# Reshaping a nanobody against a bacterial winged helix protein

A lone histidine sits in a loop at the edge of this binding site, offering a ring to pack against and nitrogens for hydrogen bonds. Beside it lie helices with exposed hydrophobic side chains. The target is a bacterial winged helix DNA-binding domain-containing protein, possibly a single domain of it, and the binder is a 120-residue nanobody. Every structure here is predicted, and every outcome is computed from those models rather than measured.

Target sequence: MEALSVADSDDIIHQPLRLKIMAALSAEKGQPLDFPRLKTITKATDGNLGSHLATLEKAGYVVIEKDFVGKRPRTQAKLTPQGRKAFRAHVDYLRSVVEAAEDEGG

Starting nanobody: QVQLVESGGGLVQAGGSLRLSCAASGSDSTFFLMGWYRQAPGKQREVVATSFSFGFTLYADSVKGRFTISRDNDKNTVDLQMNNLKPEDTADYYCRALDELSRGVFYGYWGQGTQVTVSS

The predicted pose of the binder on its target:
């Protein structure tokens, strides 16, 4: 049996930079983060951050809004309800990995 | 190859503080997870606090608000600041590092442990 399975949710979230993005947005409790703040938190380059945000948006996990503050363009991202639910499920998986060690004899 | 060395354990009065430190050697990569587990006499080993490489942390309910985990990925170290210690925190404390060898495949390492005793 191949592990081709439910790759969408796991494969979309379980990637180093996408994990950082999802964790950062989850901490904001529905408030958006702008691109410079996300860049600081994730330590990503502009192109790399933009590409992974687009991947998360395509999956329905984030919404990306582009507007202006004065004449300066602003890009913001926030979790969708679907994205928050998917990240919570992924955290539950991670918690199970952490807790599996409790049953090991050591 | 990989070795985890804990330090900072000891005897402390209830209400006191200790800081545990763990340094990993023998790996150049950032571990997916570094954290602290503990085992009290006659009890199962339990997670205390974990820090993921992507900045997410998990705490056991019994230590939230009292313990703070911090991690330095460049130095491969993880520290646990333990405040307002209680006798029930008495245990052997173990450092754990978890490496992701490939997507979804993990290999874990344990330290030798450091004893924390909290007297009333």
């Amino acid at each position: 049996m191949e592990a081709l399975s439910v790759a969408d949710s796991d494969d979309i979230i379980h990637q180093p930079l996408r994990l950082k993005i999802m964790a950062a947005l989850s901490a904001e409790k529905g408030q958006p983060l702008d691109f410079p703040r996300l860049k600081t938190i994730t330590k990503a380059t502009d192109g790399n951050l933009g590409s992974h945000l687009a991947t998360l948006e395509k999956a329905g996990y984030v919404v990306i809004e582009k507007d202006f503050v004065g004449k300066r363009p602003r890009t913001q991202a926030k979790l969708t309800p679907q994205g928050r639910k998917a990240f919570r499920a992924h955290v539950d998986y991670l918690r199970s990995v952490v807790e599996a060690a409790e049953d090991e004899g050591g | 190859q990989v070795q985890l060395v804990e330090s900072g354990g000891g005897l402390v009065q209830a209400g006191g503080s200790l800081r545990l430190s763990c340094a990993a050697s023998g790996s150049d990569s950032t571990f997916f997870l570094m954290g602290w587990y503990r085992q009290a006499p006659g009890k199962q080993r339990e997670v205390v606090a974990t820090s993921f490489s992507f900045g997410f942390t998990l705490y056991a309910d019994s230590v939230k608000g009292r313990f703070t985990i911090s991690r330095d990925n460049d130095k491969n170290t993880v520290d646990l600041q333990m405040n307002n210690l209680k006798p029930e925190d008495t245990a052997d404390y173990y450092c754990r590092a978890l490496d992701e060898l490939s997507r979804g495949v993990f290999y874990g390492y344990w330290g030798q442990g450091t004893q924390v005793t909290v007297s009333s």

Numbering is sequential along each chain, with no antibody scheme. The histidine is target H14, which the starting binder meets with F32 in CDR1 and E100 and R103 in CDR3. CDR2 lays F52, F54 and F56 against the helices carrying target L19 and L94, while framework residues Y37 and V47 cover target V98.

Each candidate applies replacements to the parent, the best design so far, and is compared with it.

## L58W

L58W, in CDR2, underperforms the parent in silico. The leucine packs against target R95, which the tryptophan only grazes. Binder Y37 also loses its hydrogen bond to the target V98 backbone, and binder R96 its salt bridge to target E104. The larger ring may disturb how the framework sits.

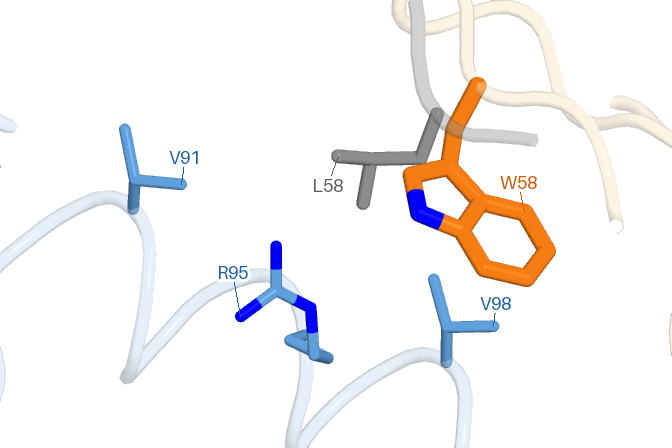
L58W near target V91, R95 and V98, with the old side chain gray, the new one orange and target residues blue. Here and below, any dashes link polar atoms that lie close in one sampled model; only those that persist from model to model count as bonds in the text.

## F52G/F54L

F52G/F54L underperforms by a wide margin, and no reliable pose emerges. In the parent, both CDR2 rings rest on target L94, and F54 also covers target L19, K20 and A23. Removing one side chain and shrinking the other probably takes away too much hydrophobic surface.

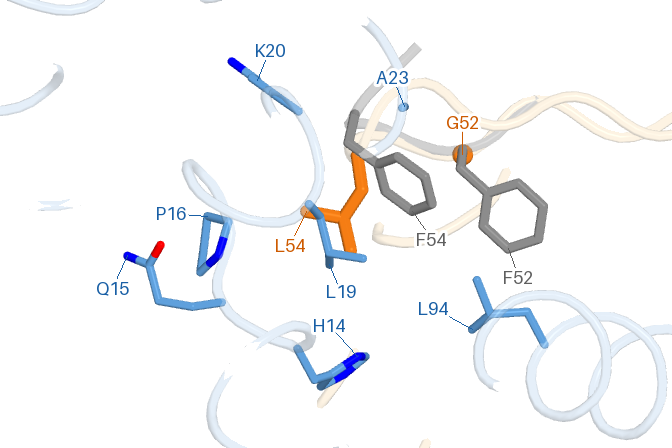
F52G/F54L laid onto the parent's pose, near target H14, L19, A23 and L94.

## F54V/F56N

With F54V/F56N, the candidate falls far below the parent in silico and cannot be placed with confidence. Binder F56 normally lies against target F87 and V91. A polar asparagine seems ill suited to that greasy surface, though the shorter valine could contribute as well.

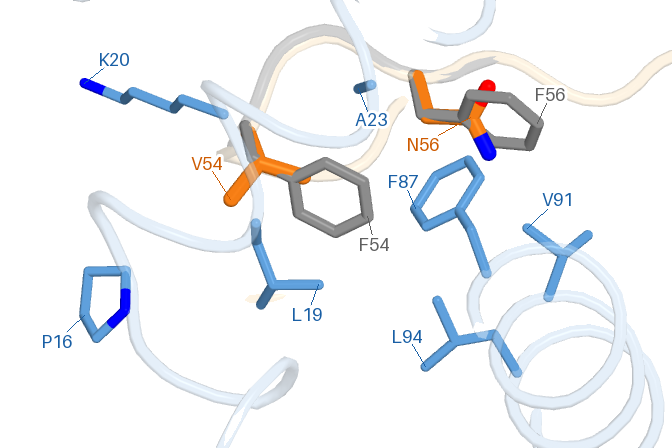
F54V/F56N laid onto the parent's pose, near target L19, F87, V91 and L94.

## F52L/F54L

The double leucine replacement F52L/F54L underperforms. Binder L52 still reaches target L94, but L54 settles on target Q15, P16 and L19, giving up K20, A23 and L94. Position 54 stays hydrophobic yet no longer spans both helices.

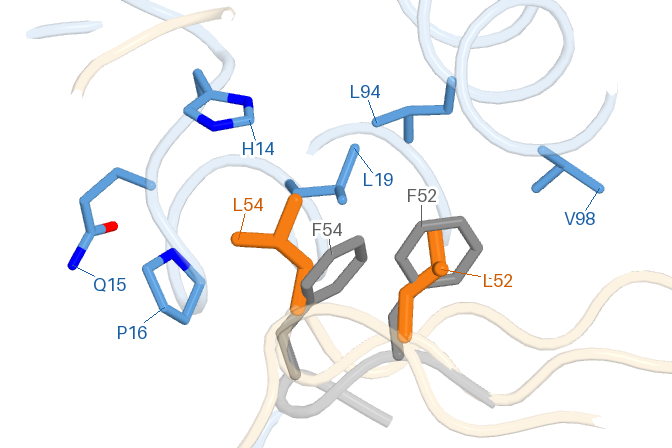
F52L/F54L with the parent laid onto the new pose, near target Q15, P16, L19 and L94.

## F32S/F54M

F32S/F54M also underperforms in silico. Binder F32 touches target H14 and L94, whereas the serine makes no lasting contact, and M54 reaches only target P16 and L19. Binder F56 and L58 pick up packing on target L94, apparently too little to compensate.

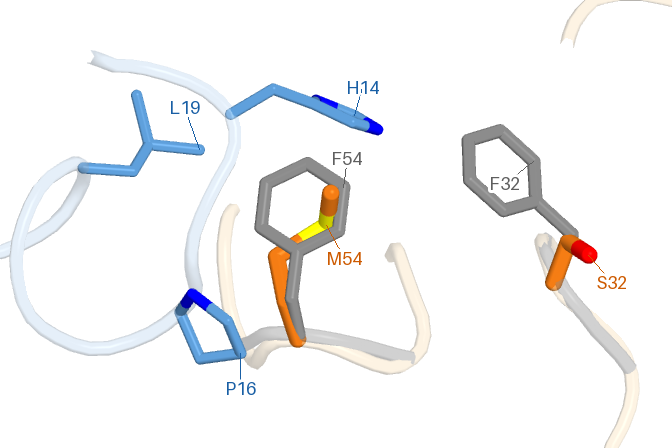
F32S/F54M with the parent laid onto the new pose, near target H14, P16 and L19.

## F54T/E100R

F54T/E100R roughly ties with the parent, which is retained. The threonine lies against target H14, Q15, P16 and L19, while binder F56 moves from target F87 and V91 to L19 and L94. In CDR3, the arginine trades the glutamate's hydrogen bond to target H14 for a salt bridge with target D11. That charge pair may offset the lost ring, but the two effects cannot be separated.

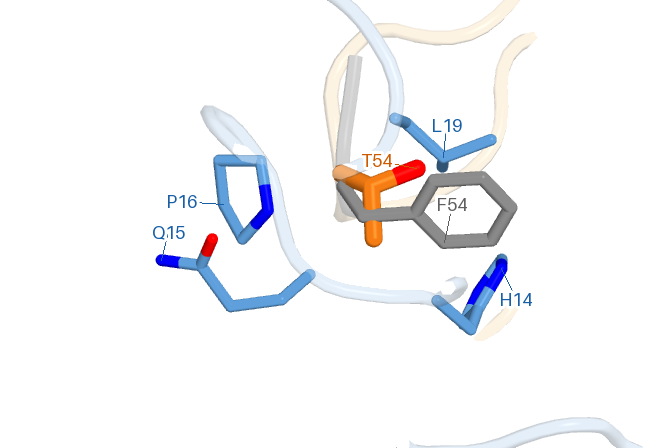
F54T with the parent laid onto the new pose, near target H14, Q15, P16 and L19.

## F106S

F106S makes little difference in silico. This CDR3 phenylalanine only brushes target H14 and Y93, so in this pose there is probably little to lose when serine drops those contacts. Binder L101 gains packing on target H14 and V97, while E100 loses its hydrogen bond.

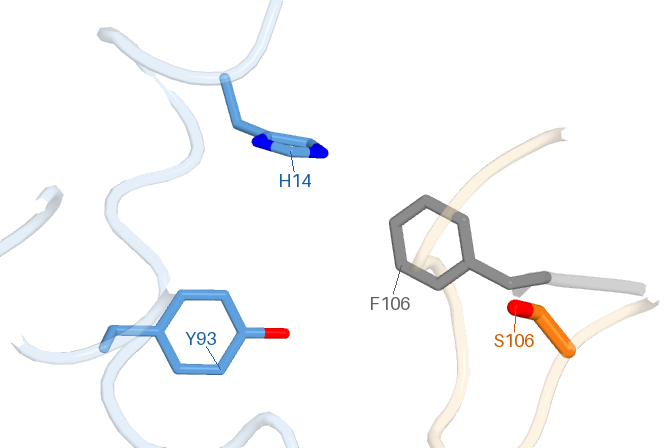
F106S near target H14 and Y93.

## F52L/L98M

F52L/L98M performs on a par with the parent. Contact between binder position 52 and target L94 becomes marginal, and CDR3 position 98 skims target V97 as either residue. Since F52L is tolerated here, F54L becomes the likelier cause of the double leucine's decline.

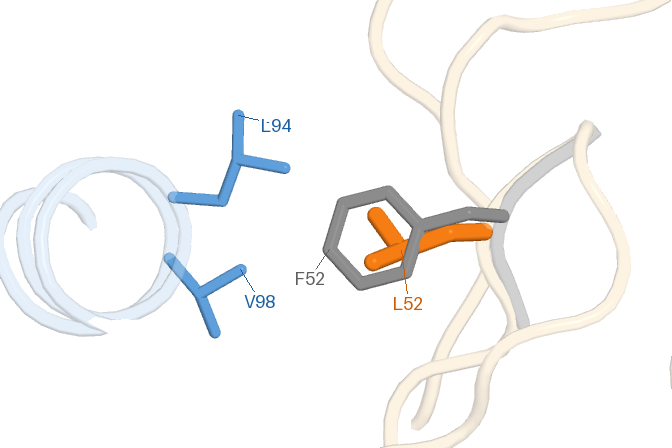
F52L near target L94 and V98.

## F32H/F54L

For F32H/F54L, the result is severe underperformance, with no dependable pose. Both original rings pack on target L94, and one becomes more polar while the other shrinks. Weakening the two together may be more than the interface can absorb.

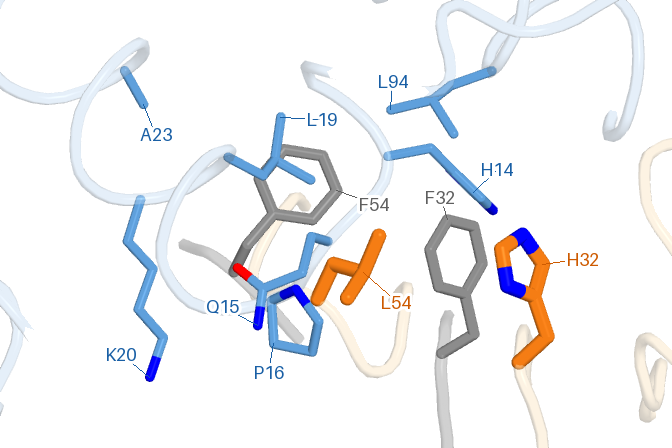
F32H/F54L near target H14, L19, A23 and L94.

## L33E/Y107K

L33E/Y107K outperforms the parent in silico and takes its place. In CDR1, the glutamate packs on target V98, which the leucine hardly reaches. CDR3 position 107 makes no consistent contact before or after, and some packing on target V98 and A101 is lost elsewhere. The contacts do not explain the gain, and neither replacement can be credited alone.

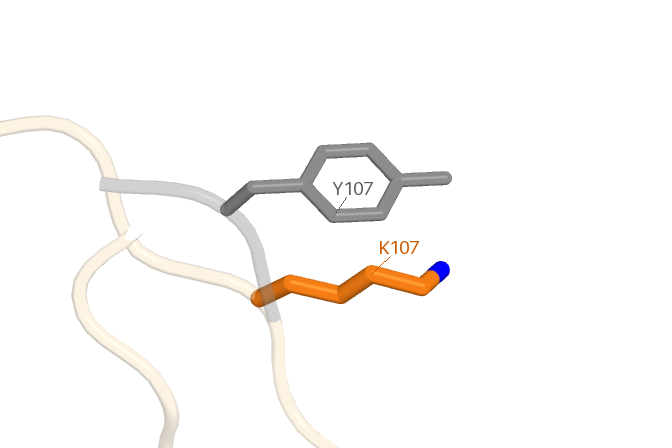
Y107K, with no target residue close enough to be drawn.

## E100M

Against the new parent, E100M underperforms badly and yields no trustworthy pose. The glutamate hydrogen-bonds to target H14, a role methionine is poorly equipped for. Given the earlier tie with arginine, the position may need a polar partner on the target more than glutamate specifically.

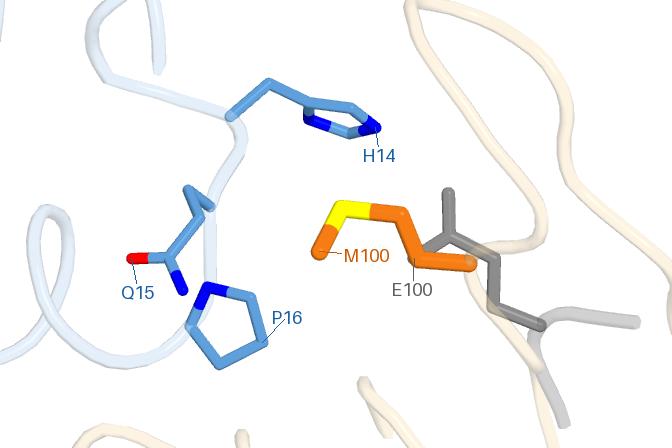
E100M near target H14, Q15 and P16.

## T50I

T50I, in CDR2, brings a steep drop in silico, and the pose becomes uncertain. The threonine only grazes target V98 in this parent, so lost contacts say little. Isoleucine may crowd its neighbours, or the hydroxyl may support the binder's own structure.

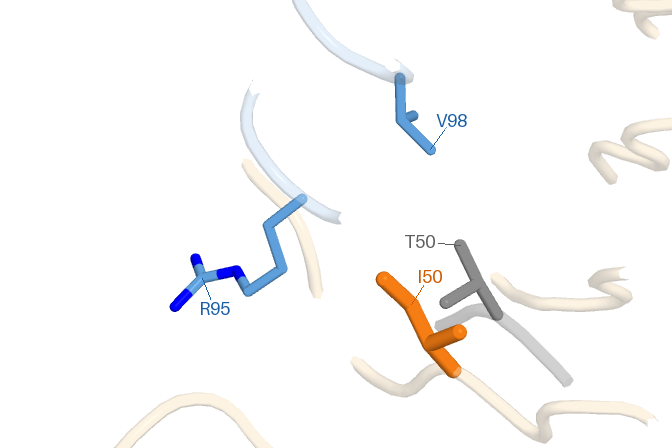
T50I near target R95 and V98.

## R96I

R96I outperforms the parent in silico and is carried forward alongside L33E/Y107K. In this parent, the CDR3 arginine scarcely touches target V98 and A101. Isoleucine packs on that valine, plausibly a better match than a long, charged side chain.

The pose shifts too. Binder F32 gains target L19 and binder Y37 hydrogen-bonds to target E99, while E33 and F52 leave target V98 and F54 leaves target K20. The benefit may come partly from this reseating.

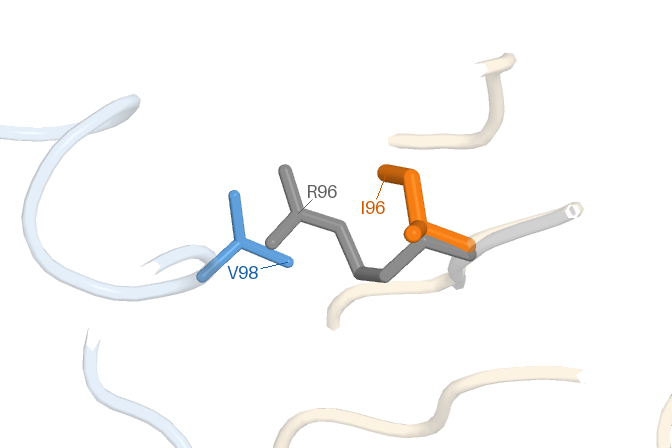
R96I with the parent laid onto the new pose, beside target V98.

## F32Y/E100T

F32Y/E100T underperforms heavily. The tyrosine keeps the phenylalanine's packing and adds hydrogen bonds to target H90 and the H14 backbone. However, the short threonine loses the glutamate's bond to target H14, and binder F54 comes off target A23, F87 and L94. New polar contacts evidently need not make up for such losses.

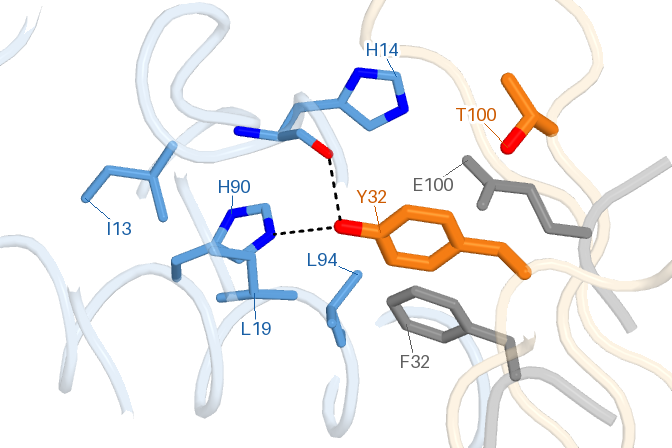
F32Y/E100T near target H14, L19, H90 and L94.

## F106R

F106R leaves the candidate far behind the parent in silico. In the current parent, binder F106 packs on target L94 and V97. The arginine instead forms a salt bridge with target D34 and touches P36, in a different pose altogether. A charge probably fits poorly on the hydrophobic patch.

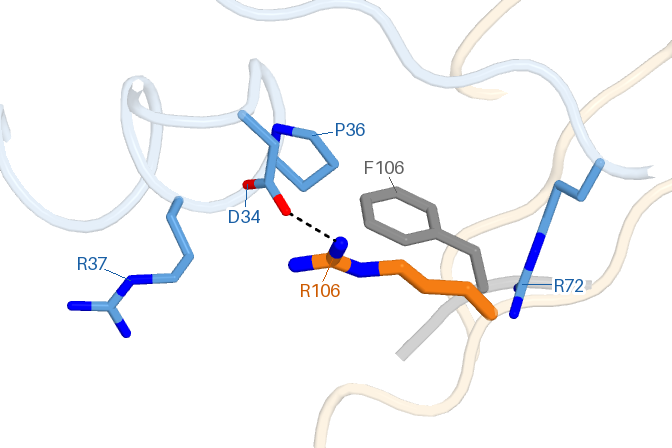
F106R with the parent laid onto the new pose, near target D34, P36, R37 and R72.

## F32T

F32T comes out about level with the parent and is not kept. The ring's packing on target H14, L19 and L94 dwindles to a light touch on L94. Binder L98 gains target L94 and binder E100 packs on target H14, so neighbours may be filling in.

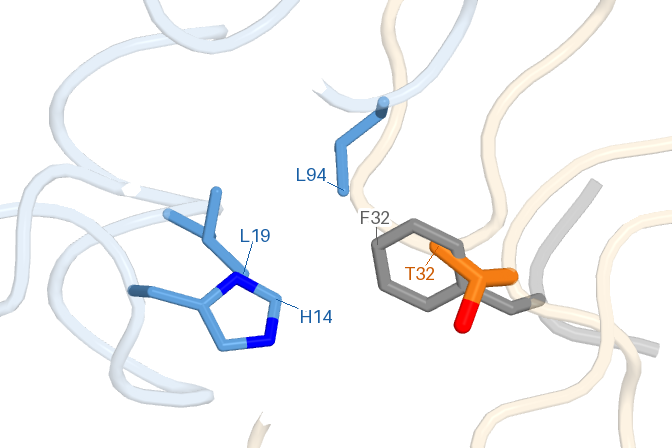
F32T near target H14, L19 and L94.

## F106I

In silico, F106I underperforms sharply. Isoleucine keeps target V97 but misses L94, which binder F54 also loses. Hydrophobicity alone seems insufficient here. Serine was tolerated when this position was peripheral, so the ring's reach appears to matter specifically in the shifted pose.

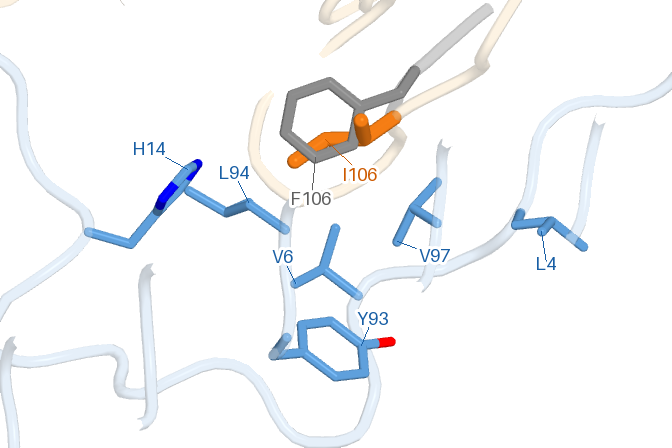
F106I near target H14, Y93, L94 and V97.

## F54M/L101A

F54M/L101A underperforms the parent by a long way. Binder F54 spans target L19, A23, F87 and L94, while the methionine slides to target K20, A23, A24 and I41 as the pose shifts. CDR3 position 101 has no stable contact either way, which points tentatively to the lost ring.

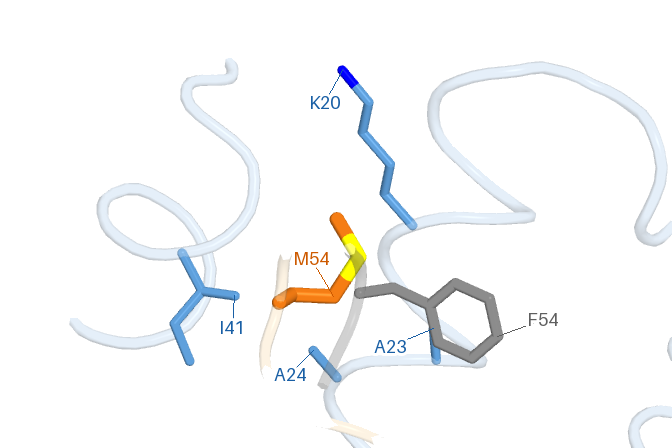
F54M with the parent laid onto the new pose, near target K20, A23, A24 and I41.

## I96F/R103P

I96F/R103P greatly underperforms in silico. The pose moves, and position 96 leaves target V98 for P73. Proline loses the arginine's packing on target H14 and Q15, and binder Y37 loses target E99. Extra bulk at 96 or a constrained CDR3 backbone could each be responsible.

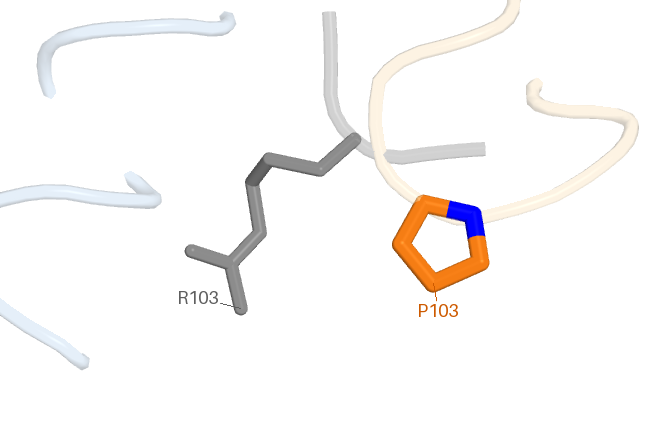
R103P with the parent laid onto the new pose and no target residue close enough to be drawn.

## The final design

The best design carries L33E/R96I/Y107K. It far outperforms the starting nanobody in silico, and its predicted interface is confident. In this model, binder K107 forms a salt bridge with target E104, a contact absent when the lysine was introduced.

Final nanobody: QVQLVESGGGLVQAGGSLRLSCAASGSDSTFFEMGWYRQAPGKQREVVATSFSFGFTLYADSVKGRFTISRDNDKNTVDLQMNNLKPEDTADYYCIALDELSRGVFKGYWGQGTQVTVSS

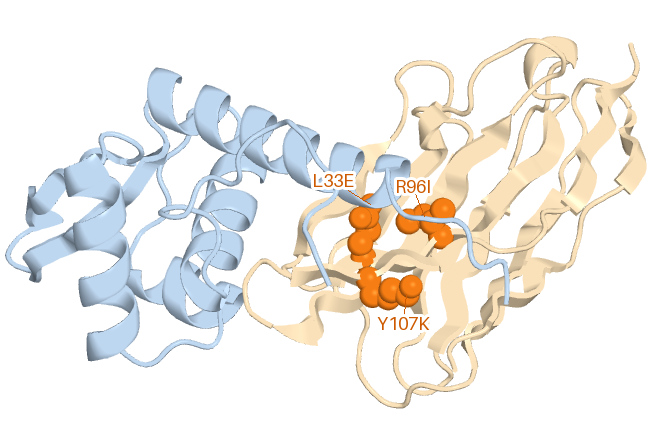
The whole final complex, with the target pale blue, the binder pale orange and side chains that differ from the start as orange spheres.

## What this target wants

The predictions favor hydrophobic coverage across both helices, centred on target L94. Binder F54 spans target L19, A23, F87 and L94, with F56 beside it on target F87 and V91. F54 was never replaced alone, but every candidate lacking it underperforms except the tie with E100R. In the final pose, position 106 favors phenylalanine over target L94 and V97, and isoleucine suits position 96 against target V98.

Around that core, the models favor a polar partner at binder position 100, such as glutamate for target H14. Binder Y37 and W110 add hydrogen bonds to target E99 and the V98 backbone, and R103 rests on target H14 and Q15. Positions 32 and 52 look more forgiving, accepting threonine and leucine respectively in candidates that keep F54.

The predictions argue against tryptophan at 58, isoleucine at 50, methionine at 100, arginine or isoleucine at 106 in the final pose, and stripping several rings from the core at once. When the pose shifts, look again at the peripheral residues, since one may have joined the core.